The target was a MobA-like NTP transferase domain-containing protein from Clostridia, possibly a single domain of it.

Target sequence: MKIAAVLMAAGASSRFGECKLIKEFASRPMFEYALDALPADKLCAVAVVSGRAEILAAAEARGFIPVLNDRPEDGPPRTIRLGMEAVGDADGIMFMVADQPLLRRESVAGEIDFFAKNAGSIVAMGHGARRGNPVIFPREFFDELKALRGERGGGAVMAAHRERKMLYQLENE

Starting antibody Fv, with each chain numbered sequentially: VH: QVQLQQSGPELVKPGVSVKISCKASGYNFKGGEMYWVKQRPGQGLEWIGWIRPFNGLTKYNEKFKGKATLTADTSSSTASMQLSSLTSEDSAVYFCARRLSADSEYWGQGTSVTVSS VL: DIVLTQSPASLAVSLGQRATISCRASESLDILGINFLNWYQQKPGQPPKLLIYRASSLASGIPARFSGSGSRTDFTLTINPVEADDVATYYCQQDLKTPLTFGSGTKLEIK

Modelled complex:
């Protein structure tokens, strides 16, 4: 089973003319912790989509596919399409946001394993009653993801298909 | 293969400056931070600061402000540290290092600086 | 600055036995269950080598006989079983706040 990842690193920077992903969390820029959480050995491809050259350079340094989004103001649909095009053919695609610096690599790896055992489902990460990113979509939803418009992201696809969703629940996190 | 190659040993007199280079290969030099560490003989490790080669932004341990100046040249993939107004307390081995991912870190071989009269 | 206090300063352990090294931080290294403490090995004439990150995660290429545990202010590096190749100095290091700081080191020798 081939599972790819798209790191969504384009949309967090527009407010107040500052890119919060470049700002430090703890001792390093926030986006670097998200890059560290990607378990490359479990993924057939990793694309990092950003309008920021620094983020793209960091992705390339880690052996990930840097993908420029030169129109980040167009919202999440453009970022999703660019990332999906870059990773190519896959049985599932994981979408991850770059502003979760406390996300553990082991948790992401566990979510990927959970998806592989439940490959017909949309898998989201849960903590108690909360749900969020990363989210893994099986191939069945790829055309719908590519058709997103406006400010709609993967959450819109999940909301339209609630019966297809499973939660990977974090324990002792 | 990721490598950090540092310049050779320096024997210098008090009061002068020295520049240590760290040439990177095997990865995109602009992507992340390069940091520097001091180790005196028989003593522990002190973090000096880091530089982001992409934009030249630096952060220093306050102890080393005015002593160390970090620079990066992206065209040659080389980070450098200048140590100024050298004293015997600056005699040490200096390392450059790069955390390339959470689980992978690369270090230069170290550059010995000896300050003697 | 966050001060890291290691103990013991030196340790002699027989081959095949267990070595335990402690690191205490002057303030909590925890953010929501993630602990920003690393362990390094340094052999004479070599640069430090990363062993453990985030208190308990094994770095790439490091054998499983190295493990880390602890949280907040109290951390432990365990080497079990100790092998001859483990003769080195071990440092804890925090990367929660700049300046990044190291412990004073623990020398491990074989009895």
């Amino acid at each position: 089973m081939k599972i790819a990842a798209v790191l969504m690193a384009a949309g967090a920077s527009s407010r107040f003319g500052e890119c919060k992903l470049i700002k430090e969390f703890a001792s390093r820029p926030m986006f670097e912790y998200a890059l560290d959480a990607l378990p490359a050995d479990k993924l057939c491809a990793v694309a990092v989509v950003s309008g920021r050259a620094e983020i793209l350079a960091a992705a390339e340094a880690r052996g990930f596919i840097p993908v420029l989004n030169d129109r980040p103001e167009d919202g999440p649909p453009r970022t999703i399409r660019l990332g999906m095009e870059a990773v190519g053919d896959a049985d599932g695609i994981m979408f991850m946001v770059a502003d979760q610096p406390l996300l553990r690599r082991e948790s992401v790896a566990g979510e990927i394993d959970f998806f592989a055992k439940n490959a017909g489902s949309i898998v989201a990460m849960g903590h108690g009653a909360r749900r969020g990113n990363p989210v893994i979509f099986p191939r069945e939803f790829f055309d719908e993801l590519k058709a997103l418009r406006g400010e709609r992201g993967g959450g819109a696809v999940m909301a339209a298909h609630r019966e297809r969703k499973m939660l990977y629940q974090l324990e002792n996190e | 293969q990721v490598q950090l190659q540092q310049s050779g040993p320096e024997l210098v007199k008090p009061g002068v400056s020295v520049k240590i280079s760290c040439k990177a290969s095997g990865y995109n030099f602009k992507g992340g931070e390069m940091y520097w560490v001091k180790q005196r003989p028989g003593q522990g490790l002190e973090w000096i600061g880091w530089i982001r080669p992409f934009n030249g932004l630096t952060k220093y341990n306050e102890k080393f402000k005015g002593k160390a100046t970090l620079t990066a040249d992206t065209s040659s993939s080389t980070a450098s540290m200048q140590l100024s107004s050298l004293t015997s307390e600056d005699s040490a081995v200096y390392f450059c290092a790069r955390r390339l991912s959470a689980d992978s870190e690369y270090w230069g071989q170290g550059t010995s600086v000896t300050v003697s009269s | 600055d966050i001060v890291l206090t290691q103990s013991p300063a030196s340790l002699a352990v027989s081959l095949g036995q267990r070595a335990t090294i402690s690191c205490r931080a002057s303030e909590s290294l925890d953010i929501l269950g993630i602990n920003f403490l690393n362990w390094y090995q340094q052999k004479p004439g070599q640069p430090p080598k990363l062993l453990i990150y985030r208190a308990s995660s094994l770095a790439s290429g490091i054998p499983a006989r190295f493990s880390g545990s602890g949280s907040r202010t109290d951390f432990t590096l365990t080497i079990n079983p100790v092998e001859a190749d483990d003769v080195a100095t071990y440092y804890c290091q925090q990367d929660l706040k700049t300046p990044l700081t190291f412990g004073s080191g623990t020398k491990l020798e074989i009895k």

All structures and binding effects described here were computed, and only experiments could confirm them.

Heavy K59A, in CDR-H2, was predicted to leave binding about unchanged. Heavy Lys59 had formed a salt bridge with target Glu24, whereas alanine made no lasting contact. The bridge was apparently dispensable, perhaps because heavy Arg52 also paired with that glutamate. The starting design remained the parent sequence.

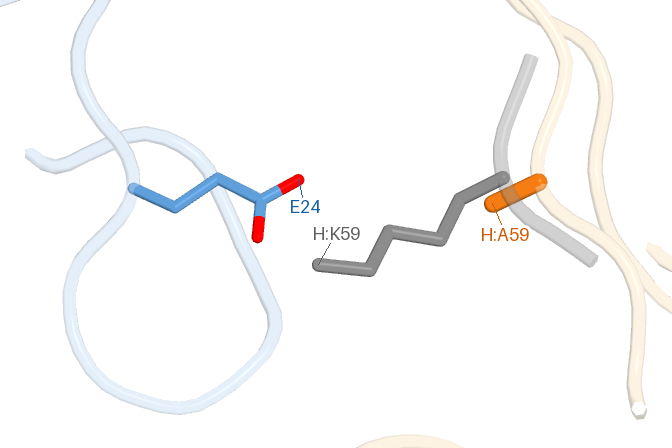
Heavy K59A beside target Glu24, with the old side chain in gray, the new one in orange and target residues in blue. Throughout, dashed lines are the polar contacts of just the one model drawn; the text goes by what most predictions agree on, which may be fewer bonds.

Heavy G31P/light T98V came out far behind in the prediction. Heavy Gly31 in CDR-H1 had grazed helical target residues Ala57, Ala58 and Ala61, and light Thr98 in CDR-L3 had brushed target Ser27. The design could not be placed reliably on the target. Proline may have distorted a closely fitting loop, but the two effects could not be separated.

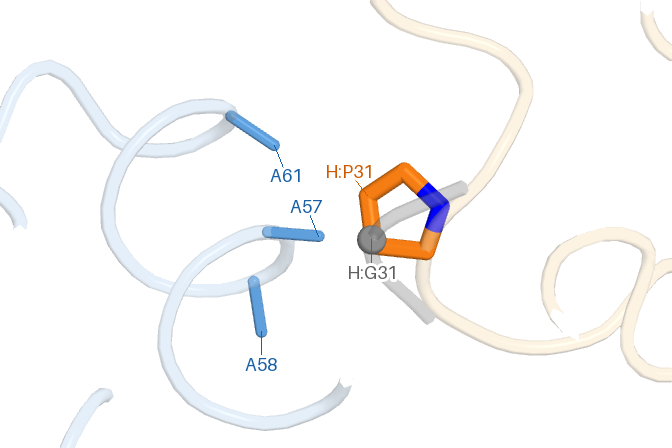
Heavy G31P with target Ala57, Ala58 and Ala61.

Heavy L100T, in CDR-H3, was predicted to weaken binding sharply. Threonine kept the backbone hydrogen bond to target Arg62 but lost leucine's packing against target Ala61. The shorter, beta-branched side chain probably could not reach that part of the helix.

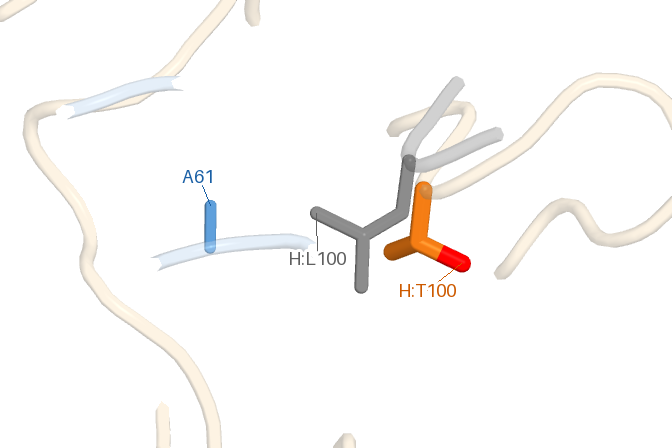
Heavy L100T with target Ala61.

With light D95T in CDR-L3, the antibody was predicted to bind far more weakly, and no dependable complex emerged. Light Asp95 had made a backbone hydrogen bond to target Ser27, which by itself did not explain the sensitivity. Losing the negative charge or adding a branch near the backbone may have unsettled the loop.

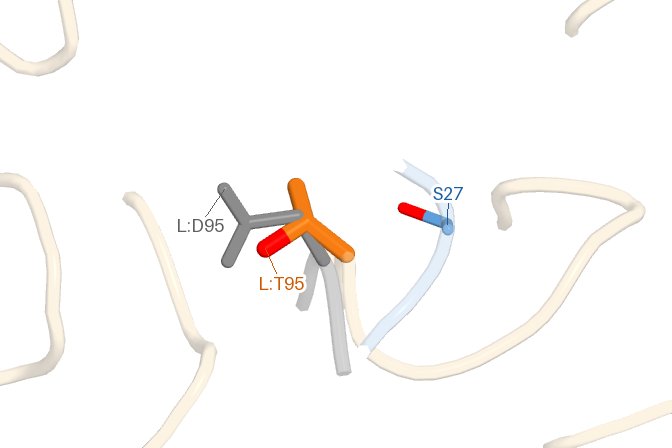
Light D95T with target Ser27.

Heavy F54L, in CDR-H2, came out about level in the prediction. Leucine lay against target Ala53 and Glu54 just as phenylalanine had, suggesting that this helical patch did not require an aromatic ring. The parent sequence stayed as it was.

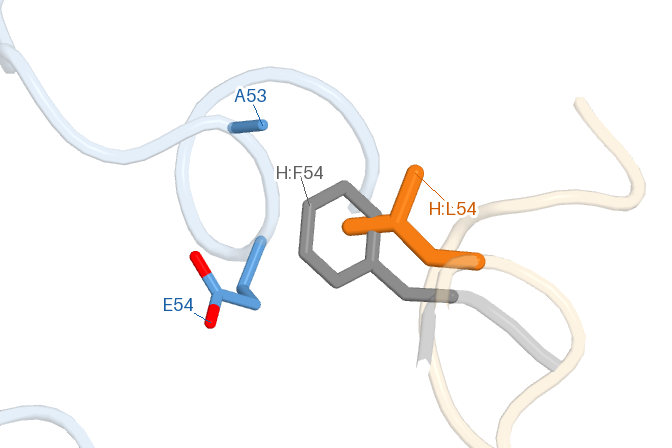
Heavy F54L with target Ala53 and Glu54.

Heavy S101L/light I34F was predicted to weaken binding greatly. In CDR-H3, heavy Leu101 pressed on target Arg62, which serine had only skimmed. In CDR-L1, light Phe34 added target Leu103 to isoleucine's contacts with target Leu102 and Arg104, but light Ile31 lost its hold on target Leu102. Either larger side chain may have crowded the interface.

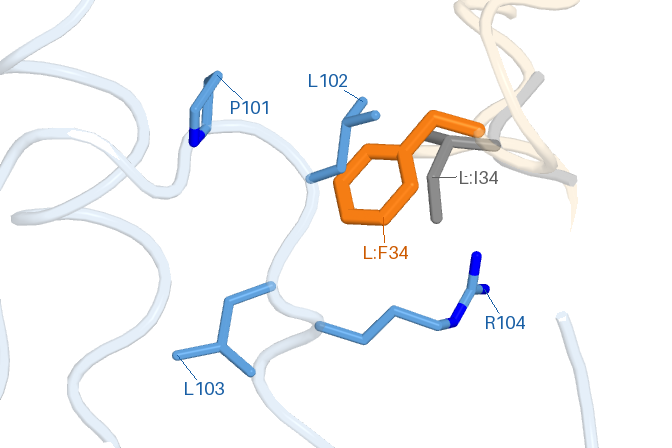
Light I34F with target Pro101, Leu102, Leu103 and Arg104.

Heavy G31F/light L32P also fell far behind in the prediction, with no reliable binding mode. Phenylalanine put a ring where glycine had sat near the target's alanines, while proline replaced a CDR-L1 leucine that had rested on target Leu102. A clash at the first site or backbone strain at the second could have been responsible.

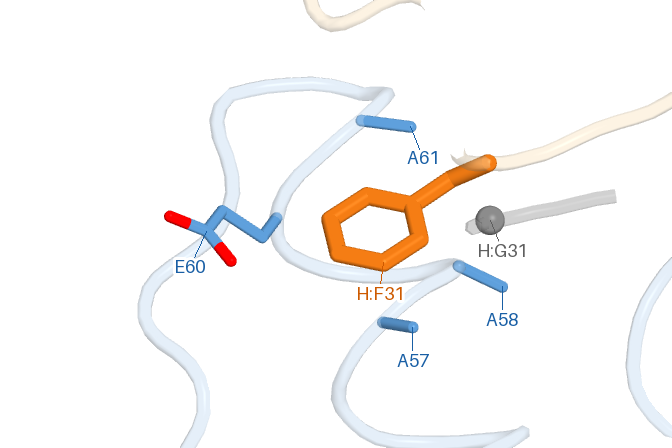
Heavy G31F with target Ala57, Ala58, Glu60 and Ala61.

Light R54K, in CDR-L2, made little difference to predicted binding and was not kept. Arginine had marginal contact with target Tyr33 and Asp36, and lysine with target Leu103. Exchanging two loosely engaged positive side chains apparently cost little.

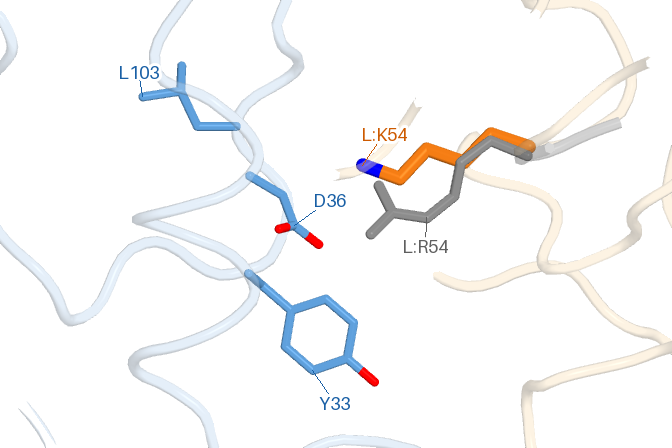
Light R54K with target Tyr33, Asp36 and Leu103.

The heavy R52Q/light I34M design was predicted to bind more weakly. In CDR-H2, glutamine gave up arginine's salt bridge to target Glu24 and most of its contact with target Pro29. Light Met34 still covered target Leu102 and Arg104. The visible losses were on the heavy chain, although neither substitution was tried alone.

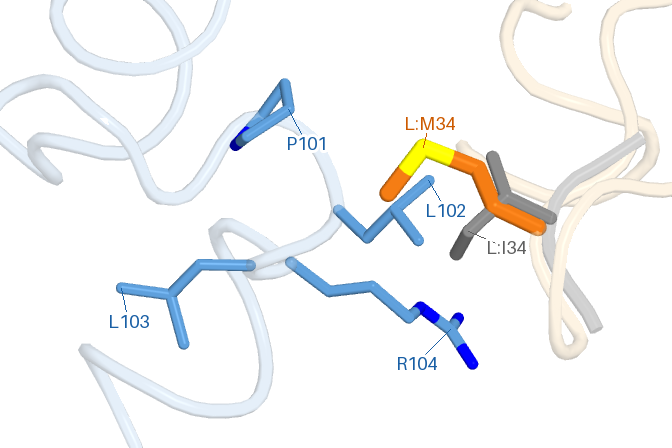
Light I34M with target Pro101, Leu102, Leu103 and Arg104.

Heavy F54L/L100Q was predicted to strengthen binding and became the parent sequence. Heavy Leu54 kept the contacts with target Ala53 and Glu54. Heavy Gln100 traded leucine's packing and its backbone bond to target Arg62 for a hydrogen bond to the backbone of target Ala61. Next door, heavy Arg99 gained a salt bridge to target Asp36 and lay against target Arg28 despite their like charges. Heavy Arg52 left target Pro29, and light Ile31 left target Leu102. Since F54L alone had been neutral, the gain probably came from glutamine, which had the reach that threonine lacked.

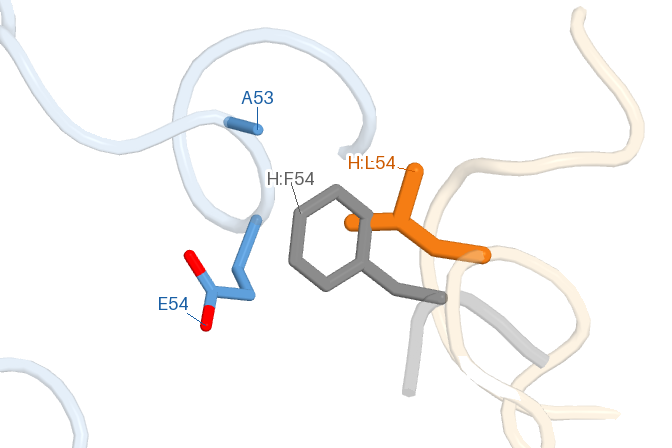
Heavy F54L with target Ala53 and Glu54.

Heavy E33F, in CDR-H1, came out behind this new parent sequence in the prediction. It removed a negative charge close to target Glu32 and laid a ring against that residue and target Pro29. However, heavy Tyr27 lost contact with target Ala61, and heavy Arg99 moved away from target Arg28. The ring's bulk may have cost more than relieving the repulsion gained.

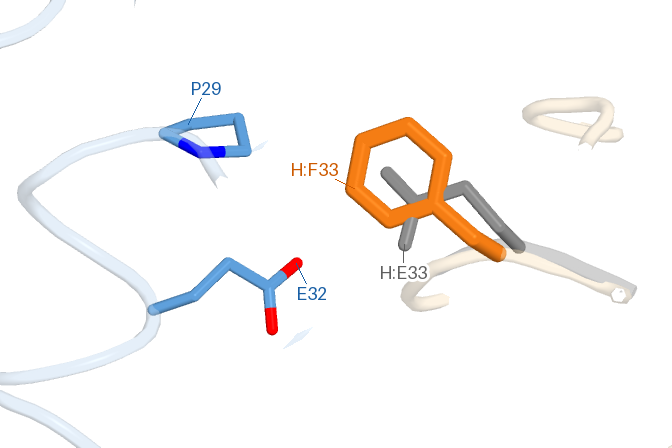
Heavy E33F with target Pro29 and Glu32.

Heavy G31I/D103Q was predicted to weaken binding severely, leaving the arrangement of the complex uncertain. Isoleucine added bulk facing the target's alanines, and glutamine removed the charge behind a CDR-H3 salt bridge to target Arg105. Either could have accounted for the drop.

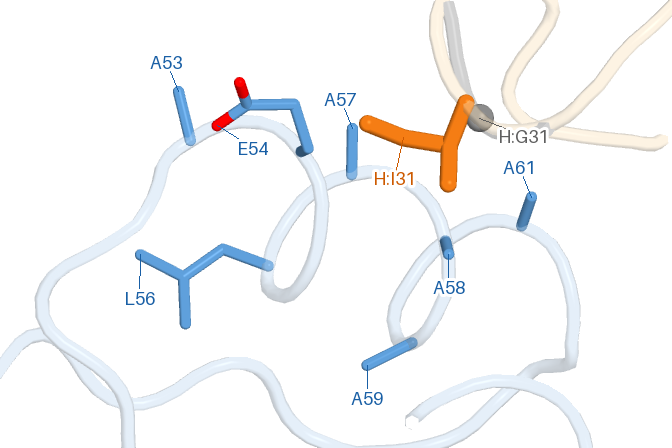
Heavy G31I, laid onto the parent sequence's pose, with nearby target residues including Ala57, Ala58 and Ala61.

With light L32K/D95E, the antibody was predicted to bind more tightly, and both substitutions were carried forward. Light Lys32 still rested on target Leu102, presumably through its hydrocarbon stem. Light Glu95 preserved the backbone hydrogen bond to target Ser27 and, unlike threonine, the negative charge. Heavy Arg52 gained a salt bridge to target Glu32, while heavy Arg99 stopped packing against target Arg28. The contacts did not reveal which substitution helped.

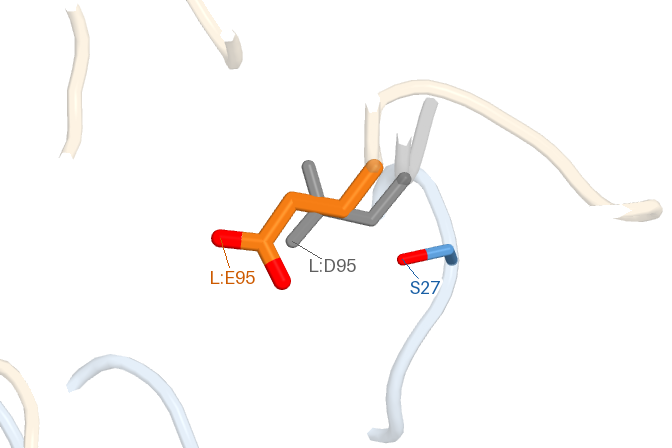
Light D95E with target Ser27.

Light T98H came out ahead in the prediction and joined the parent sequence. Histidine packed against target Ser27, which threonine had hardly reached, so its larger ring plausibly filled space beside this loop. Heavy Arg99 settled back against target Arg28, and heavy Arg52 lost its bridge to target Glu32.

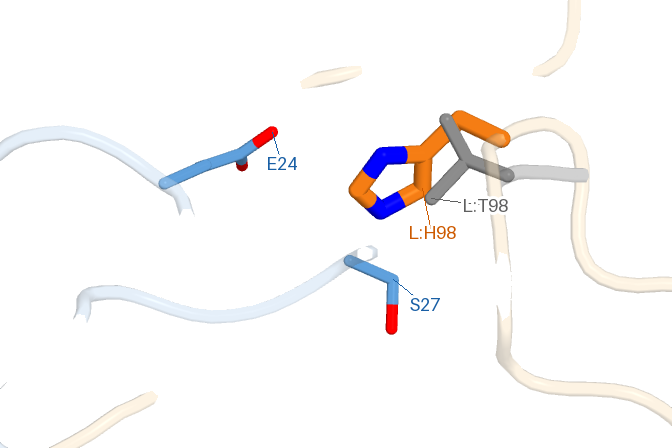
Light T98H with target Glu24 and Ser27.

Predicted binding was essentially unchanged by light I34L, which was not adopted. Leucine covered target Leu102 and Arg104 as isoleucine had. Light Arg54 gained packing against target Tyr33, while light Ile31 lost a contact with target Leu102 that had returned in the parent sequence. These shifts may have offset each other.

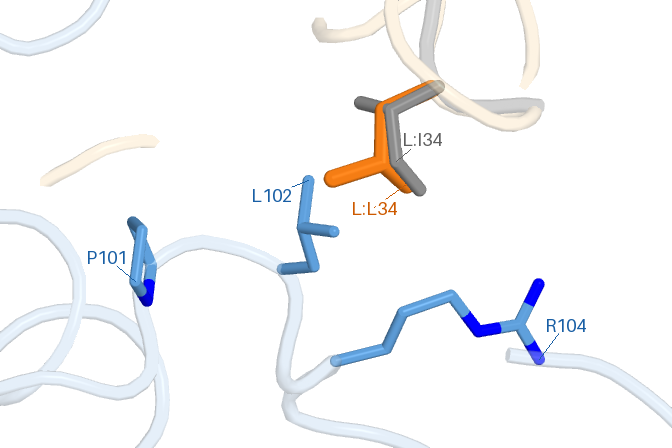
Light I34L with target Pro101, Leu102 and Arg104.

Light K32W was predicted to weaken binding. Tryptophan took lysine's place on target Leu102, but light Ile31 again lost contact there. That loss had been tolerated in other designs, so the ring's bulk or the missing positive charge may also have mattered.

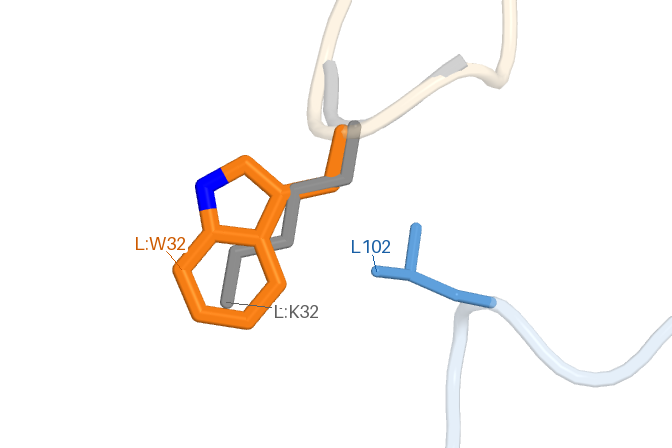
Light K32W with target Leu102.

Heavy N55D/light I31K came out behind in the prediction. Neither asparagine nor aspartate at heavy 55, in CDR-H2, held a contact with the target. Light Lys31 stayed on target Phe25 and hydrogen-bonded to its backbone, but gave up target Leu102, and light Ile34 lost target Arg104. New packing of heavy Leu54 on target Ala57 and light Phe36 on target Phe25 apparently did not compensate. A looser CDR-L1 fit was a plausible cause, though the added heavy-chain charge could have contributed.

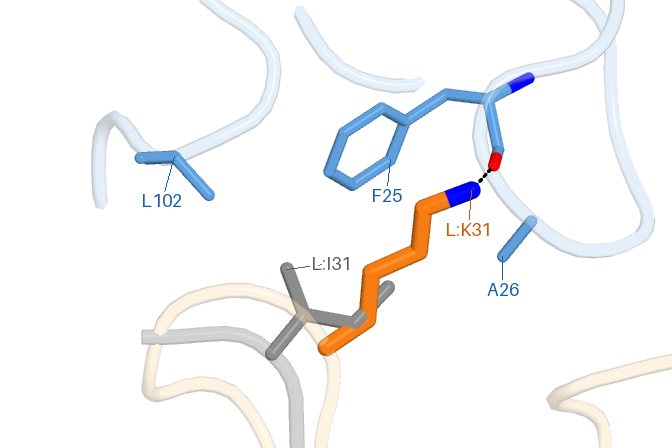
Light I31K with target Phe25, Ala26 and Leu102.

The best design overall combined heavy F54L/L100Q with light L32K/D95E/T98H. It came out far ahead of the start in the prediction, with a confidently modelled interface.

Final sequence: VH: QVQLQQSGPELVKPGVSVKISCKASGYNFKGGEMYWVKQRPGQGLEWIGWIRPLNGLTKYNEKFKGKATLTADTSSSTASMQLSSLTSEDSAVYFCARRQSADSEYWGQGTSVTVSS VL: DIVLTQSPASLAVSLGQRATISCRASESLDIKGINFLNWYQQKPGQPPKLLIYRASSLASGIPARFSGSGSRTDFTLTINPVEADDVATYYCQQELKHPLTFGSGTKLEIK

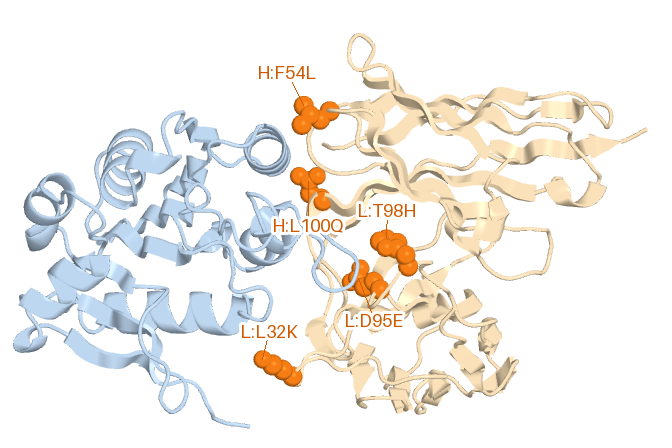
The whole final complex, with the target in pale blue, the binder in pale orange and side chains that differ from the start as orange spheres.

Along the target's helices, the predictions favored glutamine at heavy 100, bonded to the backbone of target Ala61, with heavy Tyr27 against that alanine and heavy Asn28 bonded to target Glu60. Leucine or phenylalanine served at heavy 54. Complementary charges completed this side of the model: heavy Arg99 and light Arg54 paired with target Asp36, and heavy Asp103 with target Arg105.

On the target's loops, the predictions favored an acidic residue at light 95, where the final glutamate reached target Arg28, and histidine at light 98 against target Ser27, which also bonded to the backbone of light Leu96. Around target Phe25, Leu102 and Arg104, they favored moderate aliphatic side chains: isoleucine at light 31, isoleucine or leucine at light 34, and a lysine stem at light 32. Light Phe36 covered target Ala26 and Tyr33.

The predictions argued against threonine at heavy 100 or light 95, phenylalanine at heavy 33 and tryptophan at light 32. Glycine looked safest at heavy 31, although every replacement had come with a second substitution. Added bulk was favored where there seemed to be room, as beside target Ser27, and disfavored where it appeared to displace neighboring contacts.